# Fitting a nanobody to a mixed polar and nonpolar site on a DUF6932 protein

The site on this DUF6932 family protein combines nonpolar helix surfaces, a short strand and scattered charges. A binder has to cover the hydrophobic side chains while leaving nearby polar groups either paired or open to water.

Target sequence: MVLDEPPRDVGEWQQAAAALREVVPVCAAWLGGSFLSETLEPNDIDCVWVVDEGLLNTARADPETRRYLSLFANGLIRQDDMRVDCSILPWRPRPGIEMEDARDQEYAMWRGYWDDFWQRVRNGPKGAPRTTADALPRRGYVEVVLDGFPE

Starting nanobody: QVQLVESGGGSVQPGESLRLSCQASGRLFRLLTMAWYRQAPGKQRELVARIKTGGRTDYGDSAWGRFTISRDNTRNTVYLQMTSLNVEDTAVYYCNGELLLKSPDIPDNNYWGRGTQVTVSS

Folding the sequences together gives this model.
Amino acid sequence: MVLDEPPRDVGEWQQAAAALREVVPVCAAWLGGSFLSETLEPNDIDCVWVVDEGLLNTARADPETRRYLSLFANGLIRQDDMRVDCSILPWRPRPGIEMEDARDQEYAMWRGYWDDFWQRVRNGPKGAPRTTADALPRRGYVEVVLDGFPE
Amino acid sequence: QVQLVESGGGSVQPGESLRLSCQASGRLFRLLTMAWYRQAPGKQRELVARIKTGGRTDYGDSAWGRFTISRDNTRNTVYLQMTSLNVEDTAVYYCNGELLLKSPDIPDNNYWGRGTQVTVSS
Repeated sequence: MVLDEPPRDVGEWQQAAAALREVVPVCAAWLGGSFLSETLEPNDIDCVWVVDEGLLNTARADPETRRYLSLFANGLIRQDDMRVDCSILPWRPRPGIEMEDARDQEYAMWRGYWDDFWQRVRNGPKGAPRTTADALPRRGYVEVVLDGFPE
Repeated sequence: QVQLVESGGGSVQPGESLRLSCQASGRLFRLLTMAWYRQAPGKQRELVARIKTGGRTDYGDSAWGRFTISRDNTRNTVYLQMTSLNVEDTAVYYCNGELLLKSPDIPDNNYWGRGTQVTVSS
């Protein structure tokens, strides 16, 4: 399940999104984590910034911009009791389903990783051993369209 | 690398107002939680006001109701409007910026200005 609206208390997240968009167009953000549960006080969010692979590589050619982008590729936003772990997914769409090279396979792997990761809900008490029940697809994530996807 | 430069300090009489400014270099300003701290002689540094990247504010006990923090992202500047000043407000005022996002590739995530003196005396 993908929700189309951003989380309610996302002022810091919105500023992070605006800052990233100053250096690259951002197709969308994917948001997953405890805020998709029925908990009253969600405190862990994973954010994936979806950025066109070509534009991302062009921006990263400048060393200063590359360092700036690292804040979004492997960064953490802390706002009071909320944590937002940020990653970048280089968007690499293909018209067909066939994998032609290693970059196609890497893209498919990371996209699948995030899709699987967010569908999981931890079963049992905190700290208990993981079981295969923890891998069942029990929830979805939210897509917030920003600059949109190139055609 | 962010450099913070304060201005607007000076000497005033009790009851008067001052506006402090802090300008940040570089493109990281939008990602900074900005704050003003102060330190009077013989006392520990204390929070005066904080403003998060989204504009949400938080005030220390001594500043509440009299001081206002604001920011202008287009000018990379944070302000502290101080009113109804009294002698207990005499201190060095420091601008502080803390990165909203922490990354191993940018190890310095907390920045301080050199401070500006505010003196309230008759």

All structures and changes in binding described here are computational predictions, with no measurement to confirm them. Residues are numbered sequentially along each chain, not by an antibody scheme.

Initially, the nanobody's CDR1 loop lies against target Ala19, Glu22, Tyr68 and Phe72. CDR2 meets target Glu12, Gln15 and Asp80, and CDR3 covers the region around target Leu71 and Ile77. Every mutation is in the nanobody, and each variant is compared with the parent sequence, the best design so far.

## 1. Asp105→Thr

Asp105→Thr in CDR3 ranks about level with the parent sequence and is not kept. Aspartate rests against target Ser70. Threonine preserves that contact and adds a hydrogen bond, which may only replace one made with water.

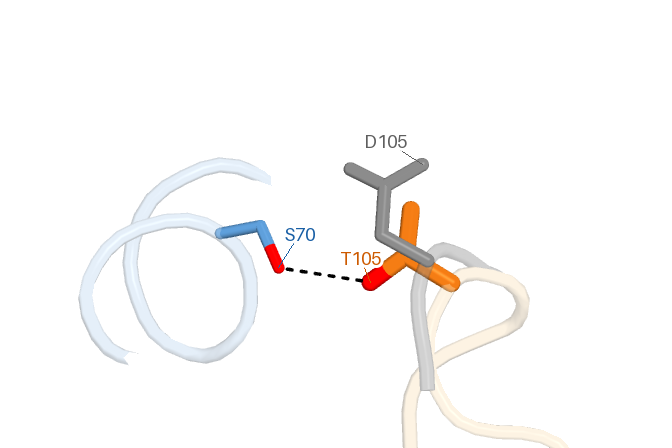
Asp105→Thr beside target Ser70, with the old side chain gray, the new one orange and target residues blue. Here and below, any dashes link polar atoms that lie close in one sampled model; the description keeps to bonds found in a majority of the models.

## 2. Leu101→Tyr

Leu101→Tyr in CDR3 leaves predicted binding essentially unchanged, so the parent sequence stays. Leucine contacts target Leu71, Phe72, Gly75 and Ile77, whereas tyrosine lies against target Arg78 in a shifted pose. Neighboring CDR3 residues gain contacts with target Leu71 and Gln79 while CDR2 loses some of its own, and these changes may cancel.

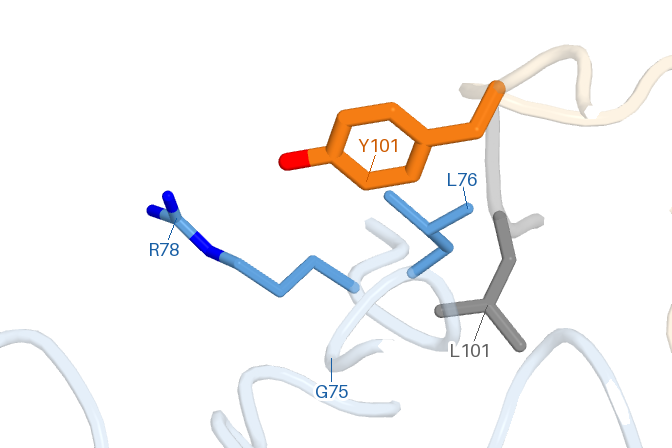
Leu101→Tyr near target Gly75, Leu76 and Arg78, with the old binder superimposed on the new pose.

## 3. Lys52→Ser

Lys52→Ser in CDR2 gives a comparable predicted binder and is set aside. Packing against target Glu12 becomes a hydrogen bond to it, and binder Leu101 loses touch with target Gly75. A positive charge at position 52 appears dispensable.

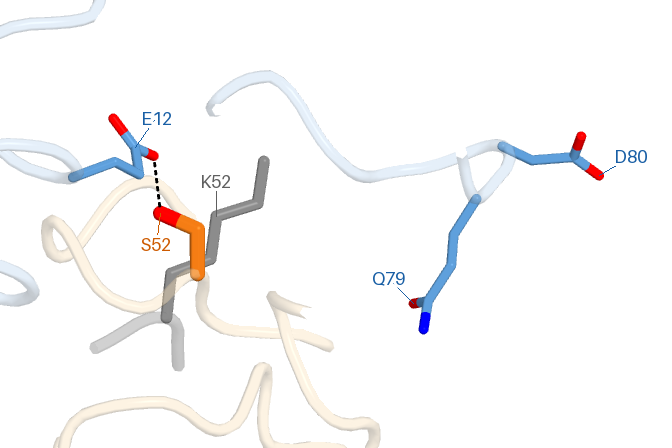
Lys52→Ser with target Glu12, Gln79 and Asp80.

## 4. Arg30→Gly and Asp105→Val

With Arg30→Gly in CDR1 and Asp105→Val in CDR3, the variant is expected to be a much weaker binder. Glycine cannot supply arginine's salt bridge to target Glu22 or its packing on target Ala19, and valine removes a polar group beside target Ser70. The complex cannot be modelled reliably, and neither mutation can be singled out.

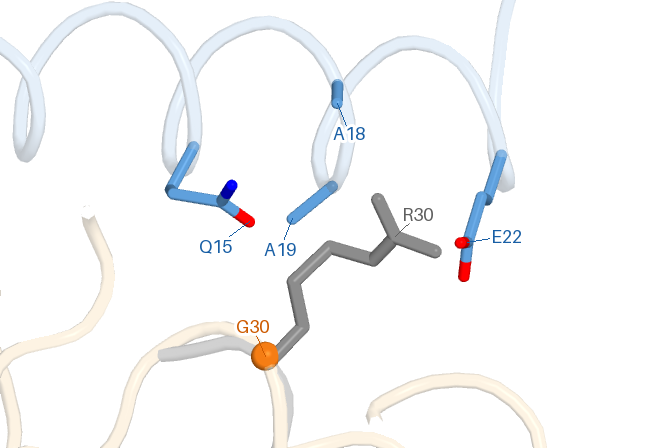
Arg30→Gly with target Gln15, Ala18, Ala19 and Glu22.

## 5. Leu31→Tyr and Ile106→Leu

Leu31→Tyr in CDR1 with Ile106→Leu in CDR3 ranks far worse. In the parent sequence, Leu31 sits among target Ala19, Tyr68 and Phe72, while Ile106 touches target Arg67 and Leu71. Tyrosine may be too large for the leucine's nonpolar niche, but there is no dependable pose to check this against.

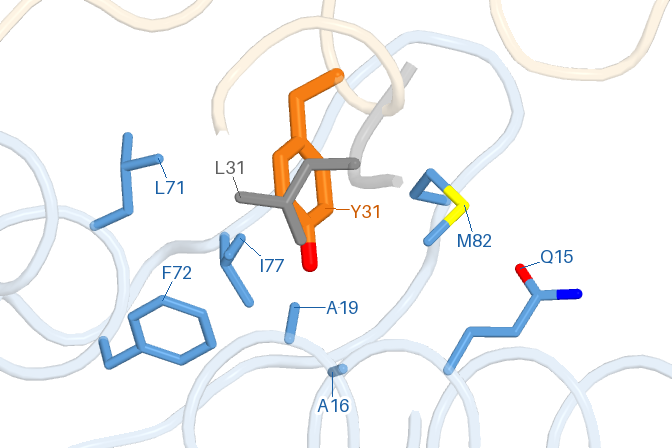
Leu31→Tyr among target residues including Ala19, Leu71 and Phe72.

## 6. Thr53→Lys and Gly54→Lys

Thr53→Lys and Gly54→Lys in CDR2 make a far poorer predicted binder. Threonine originally hydrogen-bonds to target Glu12 and leans on target Gln15, while glycine only grazes the same region. Two long cations might crowd the helix or repel each other despite the nearby glutamate, although the variant's placement is uncertain.

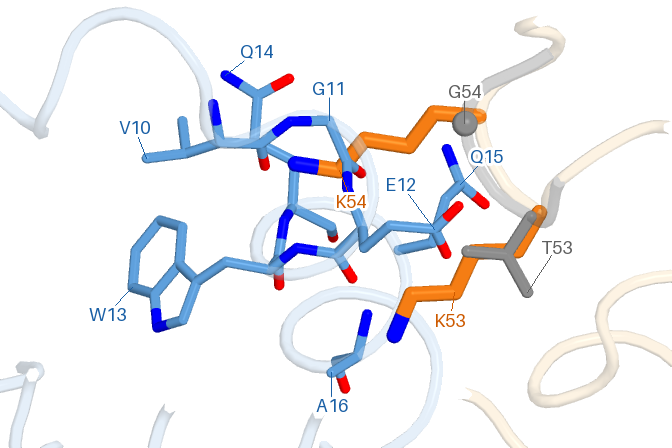
Thr53→Lys and Gly54→Lys laid onto the earlier pose, near target Gly11, Glu12 and Gln15.

## 7. Lys102→Pro and Ser103→Thr

The CDR3 pair Lys102→Pro and Ser103→Thr ranks worse. The backbone of Lys102 hydrogen-bonds to that of target Leu76, and Ser103 contacts target Leu71. Proline lacks an amide hydrogen and restricts the backbone, so it could disturb this pairing. No trustworthy pose emerges, and threonine may also contribute.

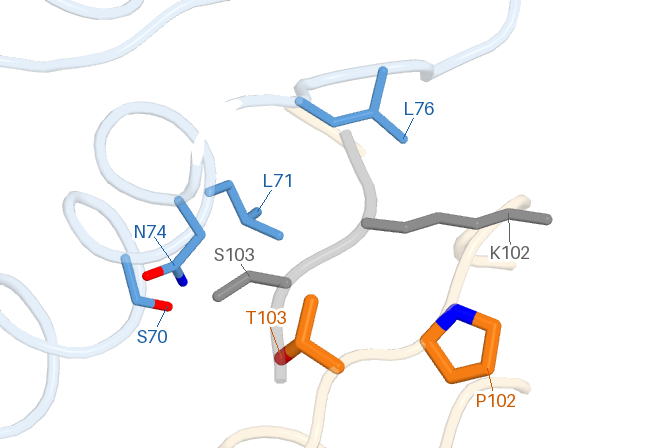
Lys102→Pro and Ser103→Thr with target Ser70, Leu71, Asn74 and Leu76.

## 8. Asp105→Tyr

Asp105→Tyr is expected to give a weaker binder. What becomes of aspartate's contact with target Ser70 is unclear, because the variant has no well-defined pose. Since threonine is tolerated here, the ring's bulk is a likelier cause than the lost charge.

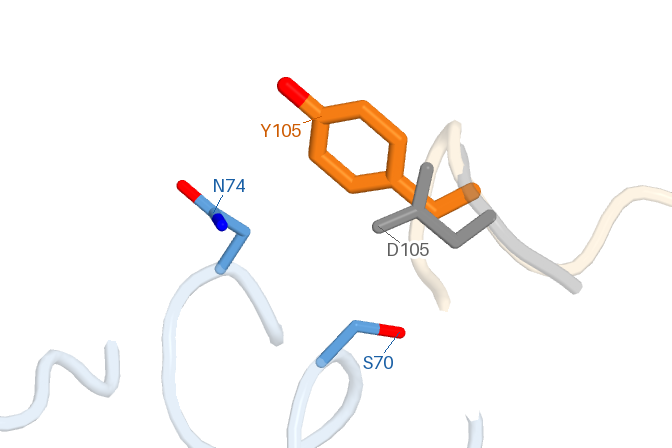
Asp105→Tyr beside target Ser70 and Asn74.

## 9. Arg30→Gln and Ser103→Leu

Combining Arg30→Gln with Ser103→Leu produces a much poorer predicted binder, and the starting design remains the parent sequence. Glutamine cannot reproduce the salt bridge to target Glu22, and leucine needs more room than serine does against target Leu71. Either could matter, and the modelled complex is too uncertain to tell.

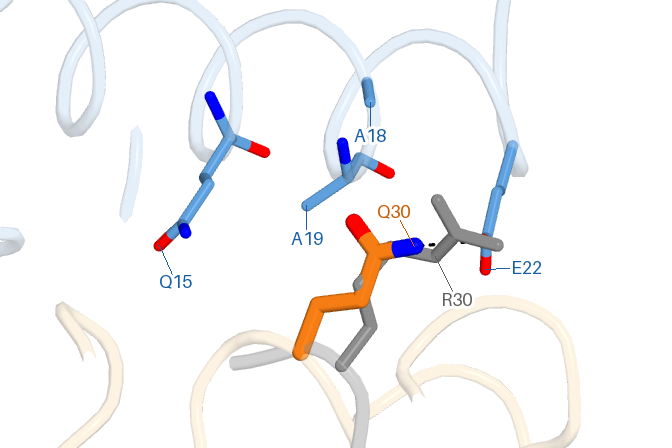
Arg30→Gln with target Gln15, Ala18, Ala19 and Glu22.

## 10. Gly54→Ser and Lys102→Arg

Gly54→Ser with Lys102→Arg ranks better, and both enter the parent sequence. Where glycine hardly reaches the surface, serine touches target Gly11 and hydrogen-bonds to target Glu12 through both backbone and side chain. Arginine keeps the backbone bond to target Leu76, though its charge approaches target Arg78. Binder Arg56 also loses its salt bridge to target Asp80. The serine's bonds plausibly outweigh these costs, but neither mutation is tested alone.

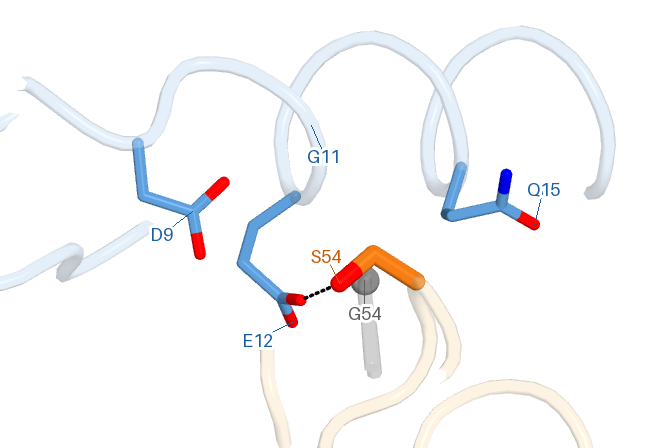
Gly54→Ser with target Asp9, Gly11, Glu12 and Gln15.

## 11. Leu100→Arg

The CDR3 variant Leu100→Arg is a poorer predicted binder. Leucine packs against target Glu12, Ala16 and Ile77, but arginine merely brushes target Arg78 and Gln79. Despite some new packing elsewhere, binder Leu31 also parts from target Phe72. A cation seems ill suited to a partly nonpolar spot near a target arginine.

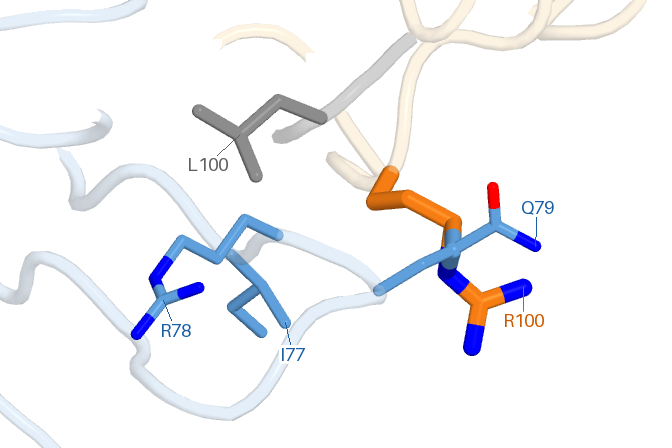
Leu100→Arg near target Ile77, Arg78 and Gln79, with the old binder superimposed on the new pose.

## 12. Leu31→Ile and Leu101→Tyr

Together, Leu31→Ile and Leu101→Tyr rank worse. Both leucines touch target Phe72 in the parent sequence, and their replacements yield no reliable pose. Tyrosine alone is neutral in the starting background, which suggests that the branching of Ile31, or the combination, fits this patch badly.

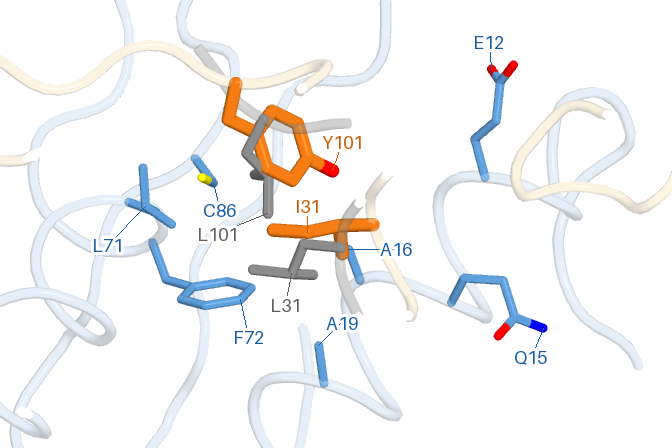
Leu31→Ile and Leu101→Tyr among target residues including Ala16, Ala19, Leu71 and Phe72.

## 13. Thr53→Asn and Ile106→Leu

A weaker binder is expected from Thr53→Asn with Ile106→Leu. Leucine retains isoleucine's contacts with target Arg67 and Leu71. Asparagine touches target Glu12 and Gln15, but neither it nor binder Ser54 now hydrogen-bonds to the glutamate. That loss may explain the result, although a cost from leucine is not excluded.

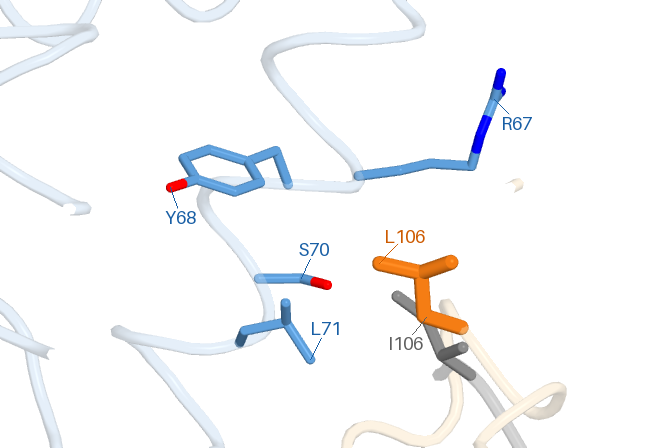
Ile106→Leu with target Arg67, Tyr68, Ser70 and Leu71.

## 14. Ile106→Val

Ile106→Val is a better predicted binder and becomes the parent sequence. Valine stays on target Leu71 but no longer reaches target Arg67. Binder Leu99 now also meets target Leu71, and binder Asp105 hydrogen-bonds to target Asn74, while CDR2 gives up some contacts. The smaller side chain may let CDR3 settle more closely.

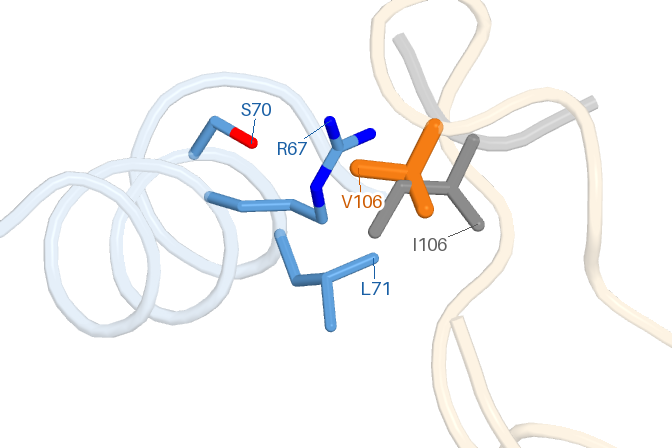
Ile106→Val with target Arg67, Ser70 and Leu71.

## 15. Asp105→Asn

With Asp105→Asn the ranking hardly moves, so aspartate stays. Asparagine exchanges the hydrogen bond to target Asn74 for one to the backbone of target Ser70, and binder Leu31 loses contact with target Ala19. It looks like an even trade between polar partners.

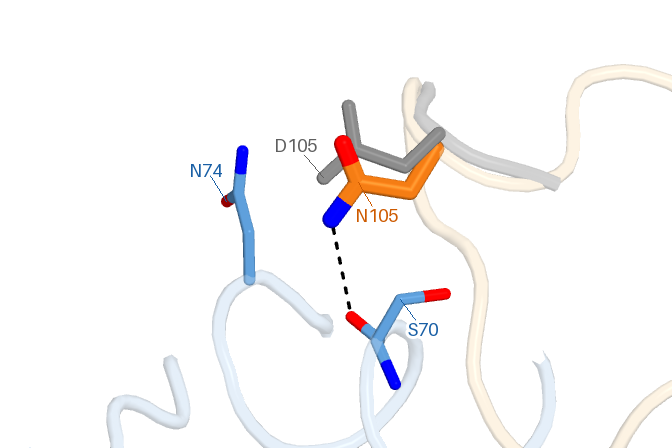
Asp105→Asn beside target Ser70 and Asn74.

## 16. Arg30→Leu and Asp105→Glu

Arg30→Leu plus Asp105→Glu ranks worse. Leucine still touches target Ala19 but forfeits the salt bridge to target Glu22 and a hydrogen bond to target Gln15. Glutamate bonds to target Ser70 instead of Asn74, and binder Arg27 and Ser103 lose hydrogen bonds too. The missing arginine is a plausible cause, though its effect is not isolated.

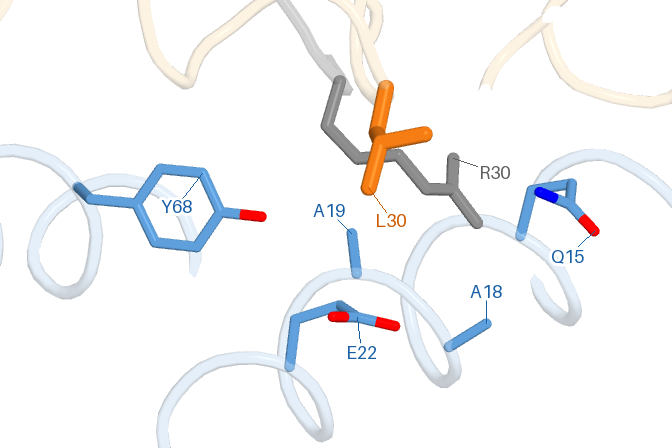
Arg30→Leu with target residues including Gln15, Ala19 and Glu22.

## 17. Leu28→Phe and Leu101→Ile

The variant carrying Leu28→Phe in CDR1 and Leu101→Ile in CDR3 is expected to be a stronger binder, and both mutations are kept. Leu28 contacts only target Tyr68, whereas phenylalanine spans target Arg67, Tyr68 and Leu71. Isoleucine holds target Leu71, Phe72 and Ile77 and adds Gly75. Wider nonpolar coverage may account for the pair's gain, even as binder Leu100 withdraws from target Glu12 and Ala16.

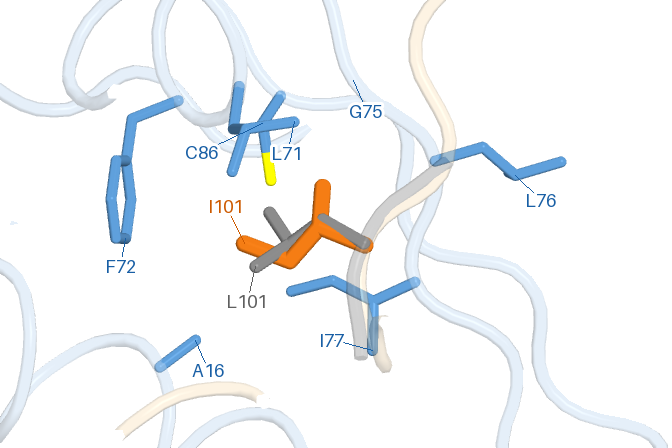
Leu101→Ile among target residues including Leu71, Phe72, Gly75 and Ile77.

## 18. Arg27→Tyr and Asp105→Ser

Arg27→Tyr in CDR1 with Asp105→Ser is a poorer predicted binder. Tyrosine keeps arginine's packing against target Glu64 and Tyr68, but trades a backbone hydrogen bond to that glutamate for a bond to target Thr65. Serine loses the bond to target Asn74 and scarcely reaches target Ser70. Binder Pro104 also leaves target Asn74, and binder Arg30 releases target Gln15, so the cost may lie in either loop.

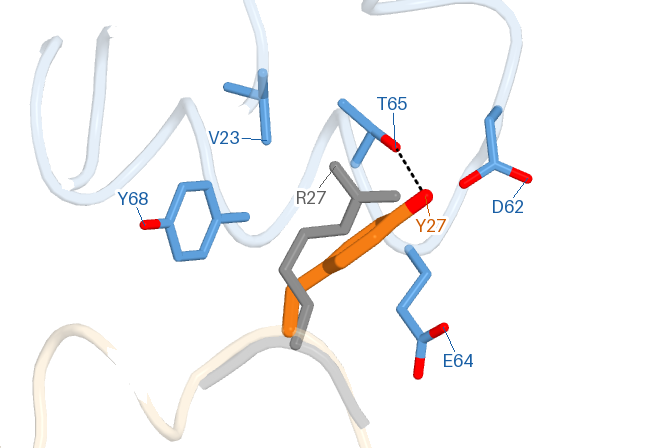
Arg27→Tyr with target residues including Glu64, Thr65 and Tyr68.

## The resulting design

The best design is variant 17, carrying Leu28→Phe, Gly54→Ser, Leu101→Ile, Lys102→Arg and Ile106→Val. It ranks far better than the starting nanobody, and its interface is predicted with moderate confidence.

Final sequence: QVQLVESGGGSVQPGESLRLSCQASGRFFRLLTMAWYRQAPGKQRELVARIKTSGRTDYGDSAWGRFTISRDNTRNTVYLQMTSLNVEDTAVYYCNGELLIRSPDVPDNNYWGRGTQVTVSS

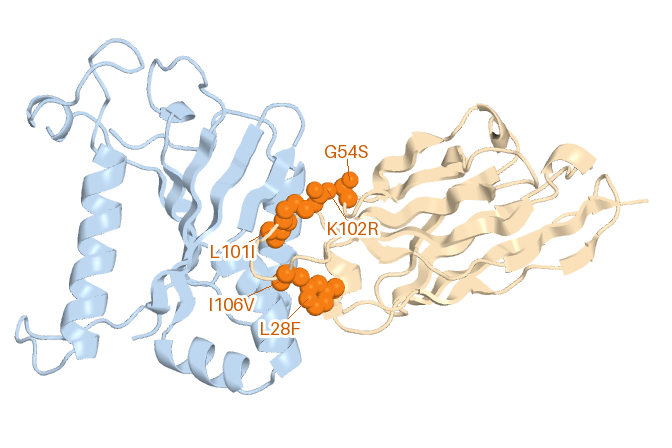
The final complex, with the target pale blue, the binder pale orange and side chains that differ from the start as orange spheres.

## What this target wants from a binder

The predictions favor nonpolar coverage of target Tyr68, Leu71, Phe72 and Ile77. The binder supplies it with an aromatic ring at 28, leucines at 31, 99 and 100, isoleucine at 101 and a compact valine at 106. Only the valine's benefit is shown by a single mutation.

Around this core, the favored design pairs binder Arg30 with target Glu22 and Gln15, rests Arg27 on target Glu64 and Tyr68, and bonds the backbone of residue 102 to target Leu76. Small hydroxyl-bearing residues suit binder positions 53, 54 and 103. Position 105 accepts modest polar side chains near target Ser70 and Asn74.

The predictions argue directly against arginine at binder position 100 and tyrosine at 105. Paired mutations suggest, less firmly, avoiding replacement of Arg30 or Leu31, lysines at 53 and 54, proline at 102 and leucine at 106. A new hydrogen bond alone does not ensure better predicted binding, so each mutation has to be judged by what the whole interface gains and loses.